Seminar: fitting a nanobody to a YfbU family protein, one replacement at a time

The target is a YfbU family protein from Pseudomonas, possibly a single domain of it.

Target sequence: MEFSKQQKLIITLLTDIHSALGIKNSVDPLLVQRLVNSDRGWALEWAYPGIFESAEETPEHVKFVADVLEMWEYLEEAVEALDENGRARLAQLSPHFGKNVVFQGFDGNNETELMATARILVNDLGRWSRFDGRDFNSHFPSEDGYRRMLEKYGEFEDHSHELSVDEIAEVLNERVHPANR

Starting nanobody: DVQLVESGGGLVNPGGSLRLSCAASGRPVNDFSMGWFRQAPGKEREFVVAINLFGKTKDAVSLEGRFTISRDNAKNTVYLQINSLRPEDTAVYYCASRYYLEREELPKSGRYRYWGQGTLVTVSS

The two are predicted to dock like this:
Amino acid sequence: MEFSKQQKLIITLLTDIHSALGIKNSVDPLLVQRLVNSDRGWALEWAYPGIFESAEETPEHVKFVADVLEMWEYLEEAVEALDENGRARLAQLSPHFGKNVVFQGFDGNNETELMATARILVNDLGRWSRFDGRDFNSHFPSEDGYRRMLEKYGEFEDHSHELSVDEIAEVLNERVHPANR
Amino acid sequence: DVQLVESGGGLVNPGGSLRLSCAASGRPVNDFSMGWFRQAPGKEREFVVAINLFGKTKDAVSLEGRFTISRDNAKNTVYLQINSLRPEDTAVYYCASRYYLEREELPKSGRYRYWGQGTLVTVSS
């Protein structure tokens, strides 16, 4: 969703008035102002469902980040539930990643929009609250690895079914390009 | 985390109506795509009706529009209105949620992360 310069000016003035009046039980005027001025209108629909009569499709990069957050929330919780033997086996099957199963975010230099999207979804919109307070800057390109992980994760399509330690390791190992395994 | 608690089940006569409630706690219901599923004895859990993040609804075509989902943000509650009840509607009804669900896909139970314990609806024969 894009906004004209005129629309941005109008919204800025209205949100400044809204803030000055201290209106309770309403939209967050500072959030609205930031999202409008950065052309992230998709987040307004997520923050205030039904605010637009005909909602547009969620942008593809937002769908991707949402899928990544959902997968990593599951992976972190699943690993936390393992006993000592399960964690040891995971570390054996995934030597590079199995000892520290933590969502690290996206590259702040080369994946700026993905990182910003994750921060909006978690910090501004309160989704996937497990990740609240994290940096979301992995400091290295992560998109391709996460796309391979999502593909492998999708092969275990029963999301109500718990993944085995071996299946978790298969997902984690997709972070390494197949040529380098 | 969000916790979901269904209520309002019970014994009803054929042709009657019933409204089930799904009270949420921990998070606002409008943060989620919400759905209702049911499981009759000896059958697999099946989709009934869903409301996406944006307020758009989708129902199972086989249920002939007899099931309507609604959301009350002030009470942090989702409702299932069941009309023209039939004996084959006898089942345990479950409320479920997920942060994200594309409105154009038929919701499968495996796509939902948080579930209630269920409430039993019995339609007398």
């Amino acid at each position: 969703m894009e906004f004209s310069k005129q629309q941005k000016l109008i919204i800025t003035l209205l949100t400044d008035i809204h803030s000055a009046l201290g209106i309770k039980n309403s939209v967050d005027p500072l959030l609205v102002q930031r999202l409008v001025n950065s052309d992230r209108g998709w987040a307004l629909e997520w923050a205030y469902p039904g605010i637009f009569e005909s909602a547009e499709e969620t942008p593809e990069h937002v769908k991707f980040v949402a899928d990544v957050l959902e997968m990593w929330e599951y992976l972190e919780e699943a690993v936390e539930a393992l006993d000592e033997n399960g964690r040891a086996r995971l570390a054996q099957l995934s030597p590079h990643f199995g000892k520290n199963v933590v969502f690290q975010g996206f590259d702040g230099n080369n994946e700026t929009e993905l990182m910003a999207t994750a921060r909006i979804l978690v910090n501004d919109l309160g989704r996937w609250s497990r990740f609240d307070g994290r940096d979301f800057n992995s400091h290295f390109p992560s998109e391709d690895g996460y796309r391979r992980m999502l593909e492998k994760y999708g092969e275990f399509e029963d999301h109500s079914h718990e993944l085995s330690v071996d299946e978790i390791a298969e997902v984690l190992n997709e972070r390494v390009h197949p040529a380098n395994r | 985390d969000v916790q979901l608690v269904e209520s309002g089940g019970g014994l009803v006569n054929p042709g009657g109506s019933l409204r089930l409630s799904c009270a949420a706690s921990g998070r606002p219901v409008n943060d989620f795509s919400m759905g209702w599923f049911r499981q009759a004895p000896g059958k697999e859990r099946e989709f009934v009706v869903a409301i996406n993040l944006f307020g758009k609804t989708k129902d199972a075509v086989s249920l002939e529009g007899r099931f309507t989902i609604s959301r009350d943000n002030a009470k942090n509650t989702v409702y299932l209105q069941i009309n023209s009840l039939r004996p084959e509607d006898t089942a345990v009804y479950y409320c479920a949620s997920r942060y994200y669900l594309e409105r154009e896909e038929l919701p499968k139970s495996g796509r939902y992360r948080y579930w209630g314990q269920g409430t039993l609806v019995t339609v007398s024969s």

Every structure and every binding outcome in this talk is computed; nothing here has been measured.

1. Our current lead is the starting nanobody, numbered straight along its chain, and the first replacement is F54→L. Here is the call: predicted binding is down. F54 sits in CDR2, the second of the binder's three variable loops, where its ring packs on the target's E45 and W46. Leucine is still greasy, but it is smaller and has no ring. The model finds no placement for this variant that it trusts, so we have no new contacts to read. My inference is that a flat aromatic side chain suits W46 better than a branched aliphatic one. The current lead keeps F54.

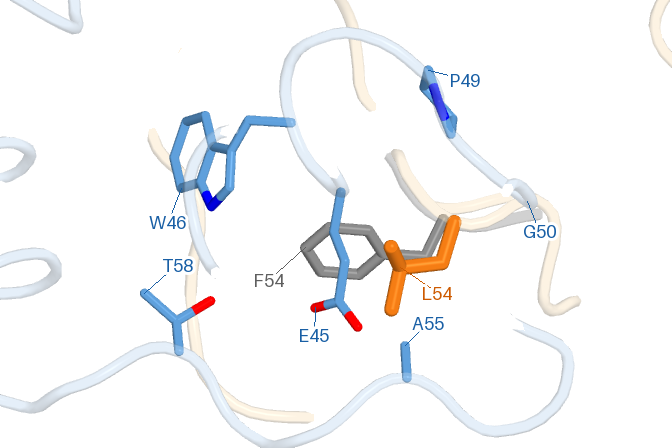
Close-up of F54→L, with the variant laid onto the earlier design's pose, showing target residues E45, W46, P49, G50, A55 and T58; the old side chain is gray, the new one orange and the target's residues blue. Only one of the repeated predictions is pictured each time, with dashes for its possible hydrogen bonds; the description keeps to bonds found in a majority of the models.

2. Next comes Y100→F. Note: this replacement is expected to weaken the complex with the target. Y100 belongs to CDR3, the long third loop, and in the current lead it packs on the target's W46, A66 and W128. Phenylalanine keeps the ring and drops only the hydroxyl, which makes this a very conservative change. Once again the model offers no placement it can stand behind. The contacts listed for Y100 are all packing, which a phenylalanine ring could in principle also make, so they do not explain the loss. The tyrosine stays.

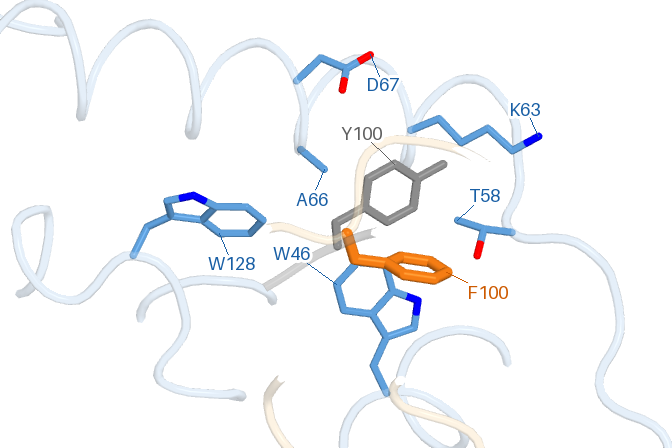
Close-up of Y100→F, with the variant laid onto the earlier design's pose, showing target residues W46, T58, K63, A66, D67 and W128.

3. Now we move to CDR1, the first loop, with D31→L. Per the model, this replacement probably boosts affinity for the target, and by a large margin. D31 packs on the target's R127 and forms a salt bridge with it, so we are giving up an attraction between opposite charges. L31 still packs on R127, and its backbone now hydrogen-bonds to that same residue. Elsewhere, the binder's R98 picks up a salt bridge with the target's D67. A plausible reason is that leucine can pack on the arginine without the cost of stripping water from a charged aspartate. This variant becomes the current lead, so L31 is carried forward.

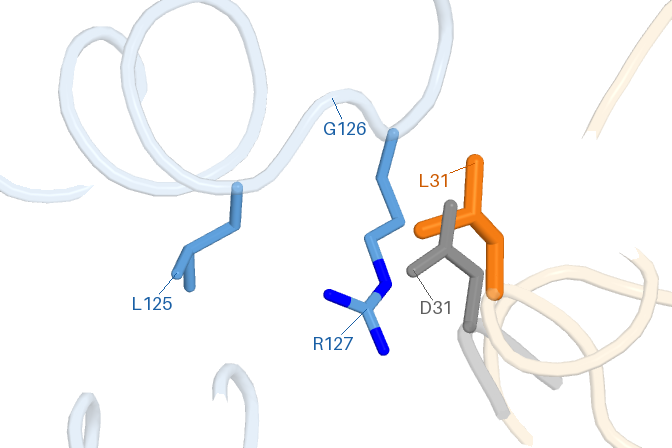
Close-up of D31→L, showing target residues L125, G126 and R127.

4. Back to CDR3 for Y100→W, on the new lead. Here is the call: predicted binding is flat, about level with the current lead. Y100 now packs on the target's W46, K63, A66 and W128. W100 keeps all four, adds packing on T58 and gains a hydrogen bond to D67. The binder's R103 also forms a salt bridge with E57, while R98 loses its salt bridge with D67. Perhaps these gains and losses roughly cancel. At any rate, a larger aromatic side chain is tolerated here, though it earns nothing. Y100 remains in the current lead.

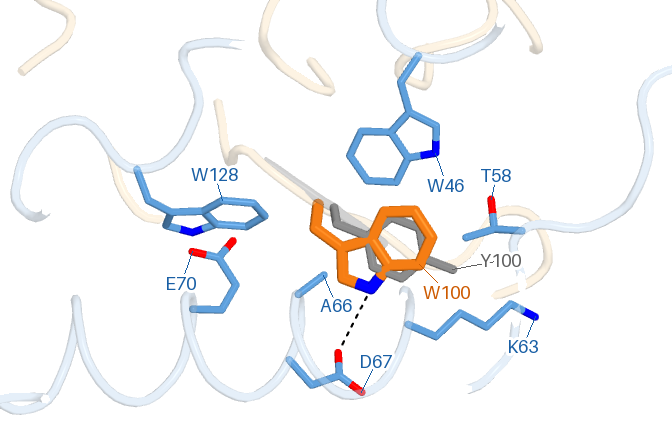
Close-up of Y100→W, showing target residues W46, T58, K63, A66, D67, E70 and W128.

5. One position along, we try Y99→D. Note: this replacement is expected to weaken the complex with the target severely. In the current lead, the ring of Y99 packs on the target's R127 and W128. Aspartate is small and negatively charged. You might hope that it would pair with R127, but the model gives no placement firm enough to show any such contact. The likely problem is that aspartate cannot replace the broad packing surface of the ring. Y99 is retained.

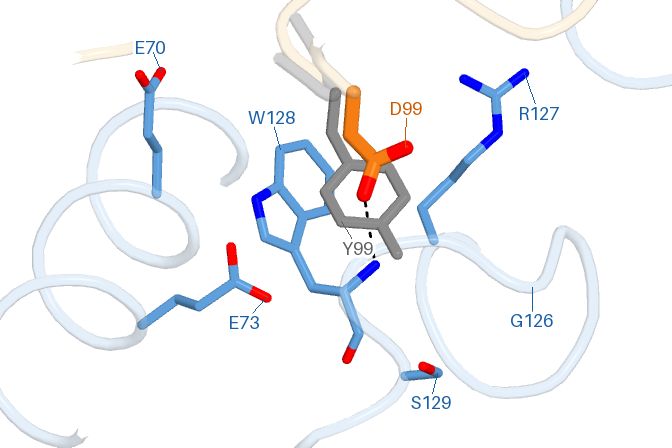
Close-up of Y99→D, showing target residues E70, E73, G126, R127, W128 and S129.

6. What about a long, positive side chain at the neighbouring position, Y100→R? Per the model, this replacement probably lowers affinity for the target, and by a lot. The tyrosine it removes packs on the target's W46, K63, A66 and W128. No trustworthy placement emerges for R100. One reasonable inference is that a positive charge is unwelcome close to K63, which is positive too, and arginine also lacks the aromatic ring. The current lead goes on with Y100.

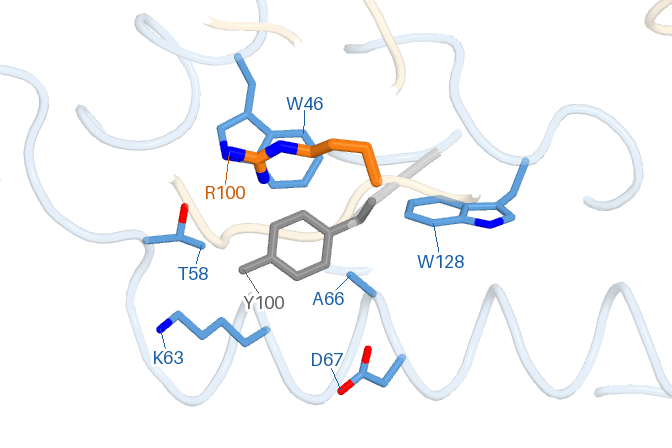
Close-up of Y100→R, with the variant laid onto the earlier design's pose, showing target residues W46, T58, K63, A66, D67 and W128.

7. Y99→G takes the side chain away altogether. Here is the call: predicted binding is far down. Y99 had been packing on R127 and W128 of the target. G99 has only a slight contact with E70, and the whole binder settles in a different pose. Glycine offers no side chain to pack and makes the loop more flexible, so losing this anchor may be what lets the binder shift. The current lead is unchanged.

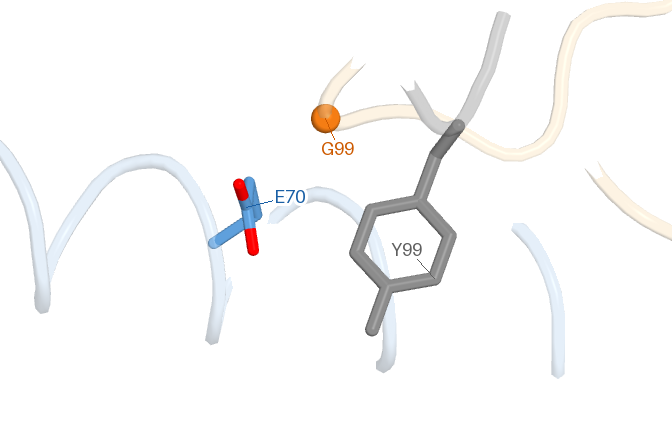
Close-up of Y99→G, with the old binder laid onto the new pose, showing target residue E70.

8. Perhaps position 99 only needs something greasy, so consider Y99→V. Note: this replacement is expected to weaken the complex with the target, again by a large margin. The contacts at stake are the same, R127 and W128. Valine is hydrophobic but short and without a ring, and the model reaches no reliable placement for the variant. Taken with the aspartate and glycine variants, this suggests that hydrophobicity alone is not enough here, and that the size and aromatic face of tyrosine matter. Y99 stays in the lead.

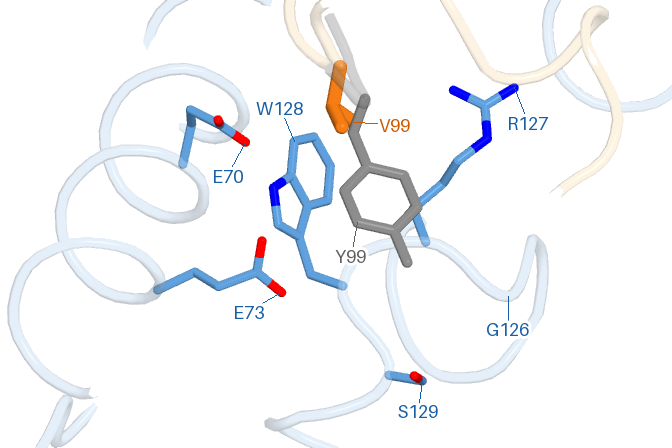
Close-up of Y99→V, showing target residues E70, E73, G126, R127, W128 and S129.

9. Just before it in CDR3 is R98, and the replacement is R98→Y. Per the model, this probably lowers affinity for the target sharply. In the current lead, R98 forms salt bridges with three acidic target residues, D67, E70 and E157, and also packs on E70. Tyrosine has no positive charge to offer them, and the model cannot place the variant with confidence. An uncharged, bulky ring seems a poor match for this acidic patch. R98 is kept.

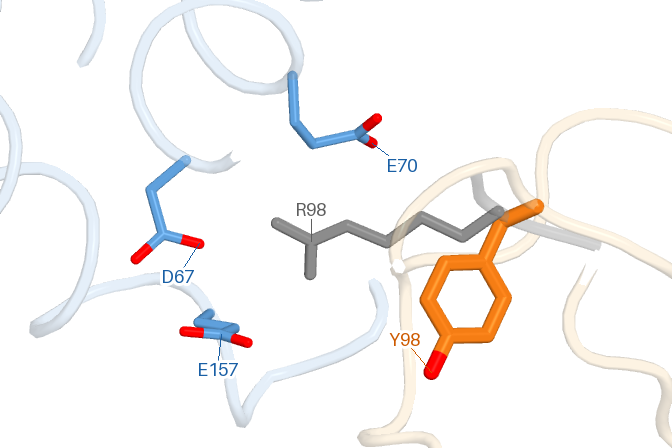
Close-up of R98→Y, showing target residues D67, E70 and E157.

10. Further along CDR3 we test R113→S. Here is the call: predicted binding is down. R113 forms a salt bridge with the target's E70 and packs on Y74. S113 is short and neutral, and makes a hydrogen bond to E73 instead. Elsewhere, R98 loses its salt bridge with D67, and Y100 no longer packs on K63. The simplest inference is that one hydrogen bond does not make up for the lost positive charge and reach of arginine. The current lead holds on to R113.

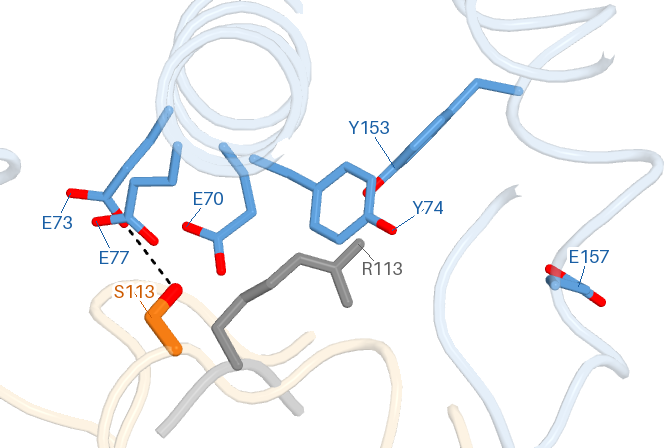
Close-up of R113→S, showing target residues E70, E73, Y74, E77, Y153 and E157.

11. Next is K108→T, also in CDR3. Note: this replacement is expected to weaken the complex with the target by a large margin. That is hard to read from the contacts, because K108 has only a marginal contact with the target's D158. The variant has no dependable placement either. Removing a positive charge near an acidic residue may hurt, but so slight a contact does not account for so large a drop. K108 stays.

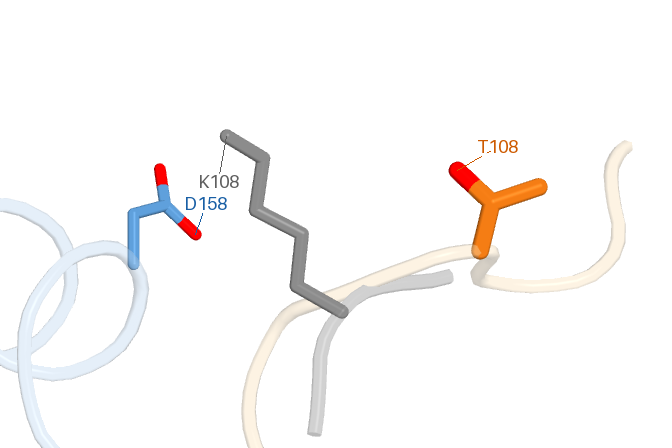
Close-up of K108→T, with the variant laid onto the earlier design's pose, showing target residue D158.

12. We return to position 98 with a smaller, polar side chain, R98→N. Per the model, this replacement probably does not alter affinity for the target; it comes out about level. Yet N98 keeps no steady contact with the target, so the salt bridges with D67, E70 and E157 are gone. In partial exchange, the binder's K108 forms a salt bridge with E157, and the backbone of G110 hydrogen-bonds to S160. These new contacts may offset the loss. So arginine is not strictly required at 98, even though tyrosine fares badly there. The current lead still carries R98.

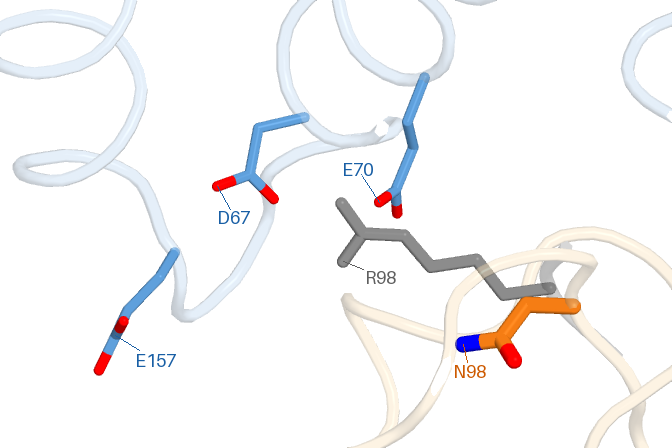
Close-up of R98→N, showing target residues D67, E70 and E157.

13. Over in CDR2, next to F54, we try L53→F. Here is the call: predicted binding is up. L53 packs on the target's W46. F53 keeps that contact and adds packing on R127, while the binder's W115 comes to pack on H161. Phenylalanine is larger than leucine and aromatic, so it probably covers more of the surface around W46. This variant becomes the current lead, now carrying L31 and F53.

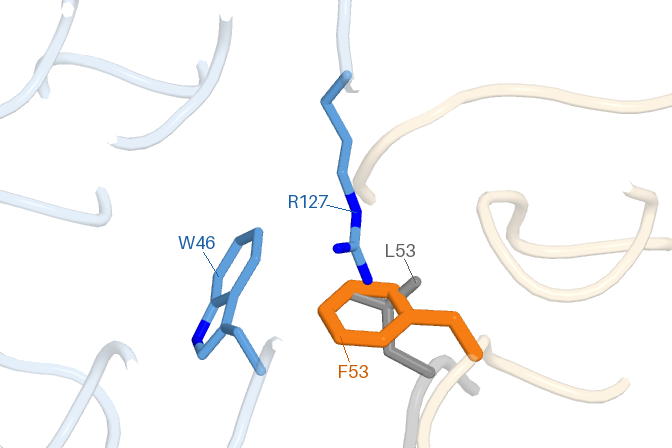
Close-up of L53→F, showing target residues W46 and R127.

14. Now E102→T, in CDR3. Note: this replacement is expected to strengthen the complex with the target by a large margin. E102 packs on the target's K63 and forms a salt bridge with it. T102 keeps the packing but cannot keep the salt bridge, which the binder's E105 takes up instead. Y100 gains packing on T58 but loses A66 and W128, W115 loses H161, and R98 now has its positive charge close to K63. That tally does not plainly explain so large a gain. One possibility is that shedding a negative charge suits a target surface with many acidic residues. T102 joins L31 and F53 in the current lead.

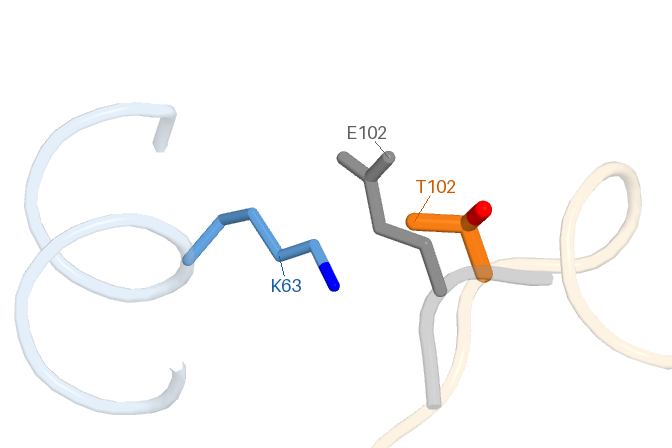
Close-up of E102→T, showing target residue K63.

15. With the surroundings of Y100 altered, Y100→R gets a second hearing. Per the model, this replacement probably lowers affinity for the target, once more by a lot. Y100 now packs on W46, T58 and K63, and R100 again has no placement the model trusts. The earlier inference still fits: arginine brings a positive charge towards K63 and gives up the ring. The current lead keeps its tyrosine.

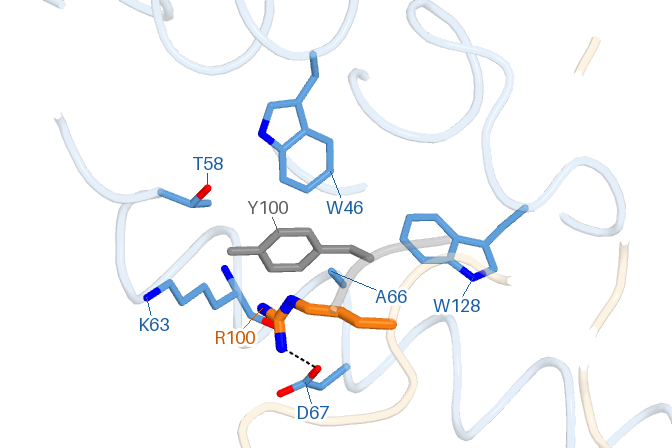
Close-up of Y100→R, showing target residues W46, T58, K63, A66, D67 and W128.

16. If phenylalanine serves at position 53, would a still larger aromatic? The replacement is F53→W. Here is the call: predicted binding is far down. On paper W53 looks respectable, packing on the target's W46 and also on P49, while Y100 regains A66. But the neighbouring F54 loses its packing on W46. Perhaps the bulkier tryptophan crowds F54 out of its place, though that one lost contact may not be the whole story. F53 stays in the lead.

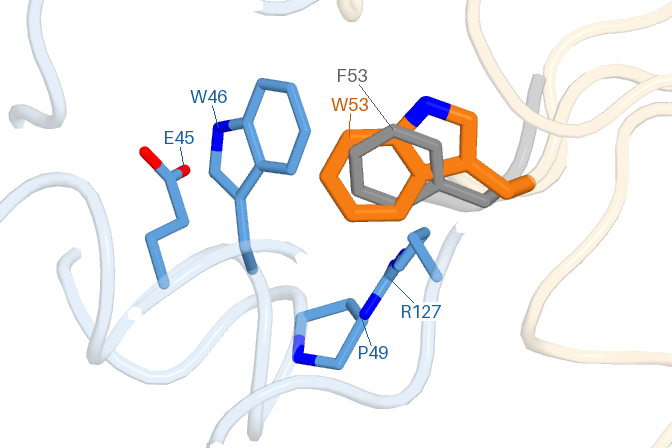
Close-up of F53→W, showing target residues E45, W46, P49 and R127.

That was the last variant. The best design overall carries D31→L/L53→F/E102→T, and it is predicted to bind far better than the starting nanobody.

Final nanobody: DVQLVESGGGLVNPGGSLRLSCAASGRPVNLFSMGWFRQAPGKEREFVVAINFFGKTKDAVSLEGRFTISRDNAKNTVYLQINSLRPEDTAVYYCASRYYLTREELPKSGRYRYWGQGTLVTVSS

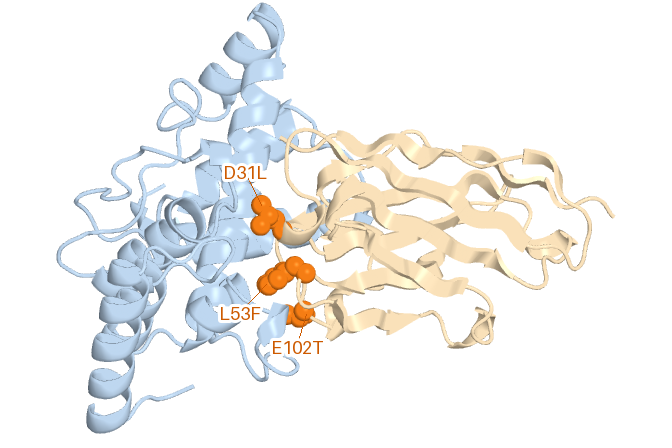
The whole final complex, with the target in pale blue, the binder in pale orange, and the side chains that differ from the start as orange spheres.

So what does this target want from a binder? Around the target's W46, the predictions favor aromatic side chains of the right size. At 53, phenylalanine does better than leucine, and tryptophan does far worse. At 54, phenylalanine does better than leucine. At 100, tyrosine or tryptophan serves, while phenylalanine is weaker and arginine is to be avoided.

Against R127 and W128, keep the tyrosine at 99: acidic, absent and small greasy side chains all fare far worse. At 31, leucine beside R127 is favored over aspartate, even though a salt bridge is lost.

The target's acidic stretch, with D67, E70, E73, E77 and E157, favors positive charge, but not equally everywhere. Arginine at 113 is preferred to serine, and lysine at 108 to threonine, although its contacts do not say why. At 98, arginine and asparagine are predicted to be about equal, and tyrosine is the one to avoid. Near K63, threonine at 102 is favored over glutamate, for reasons the contacts leave open.

The broader lesson is that counting contacts is not enough. The predictions favor giving up a salt bridge at 31 and another at 102, and they turn down a tryptophan at 53 that touches more of the target than the phenylalanine it replaces.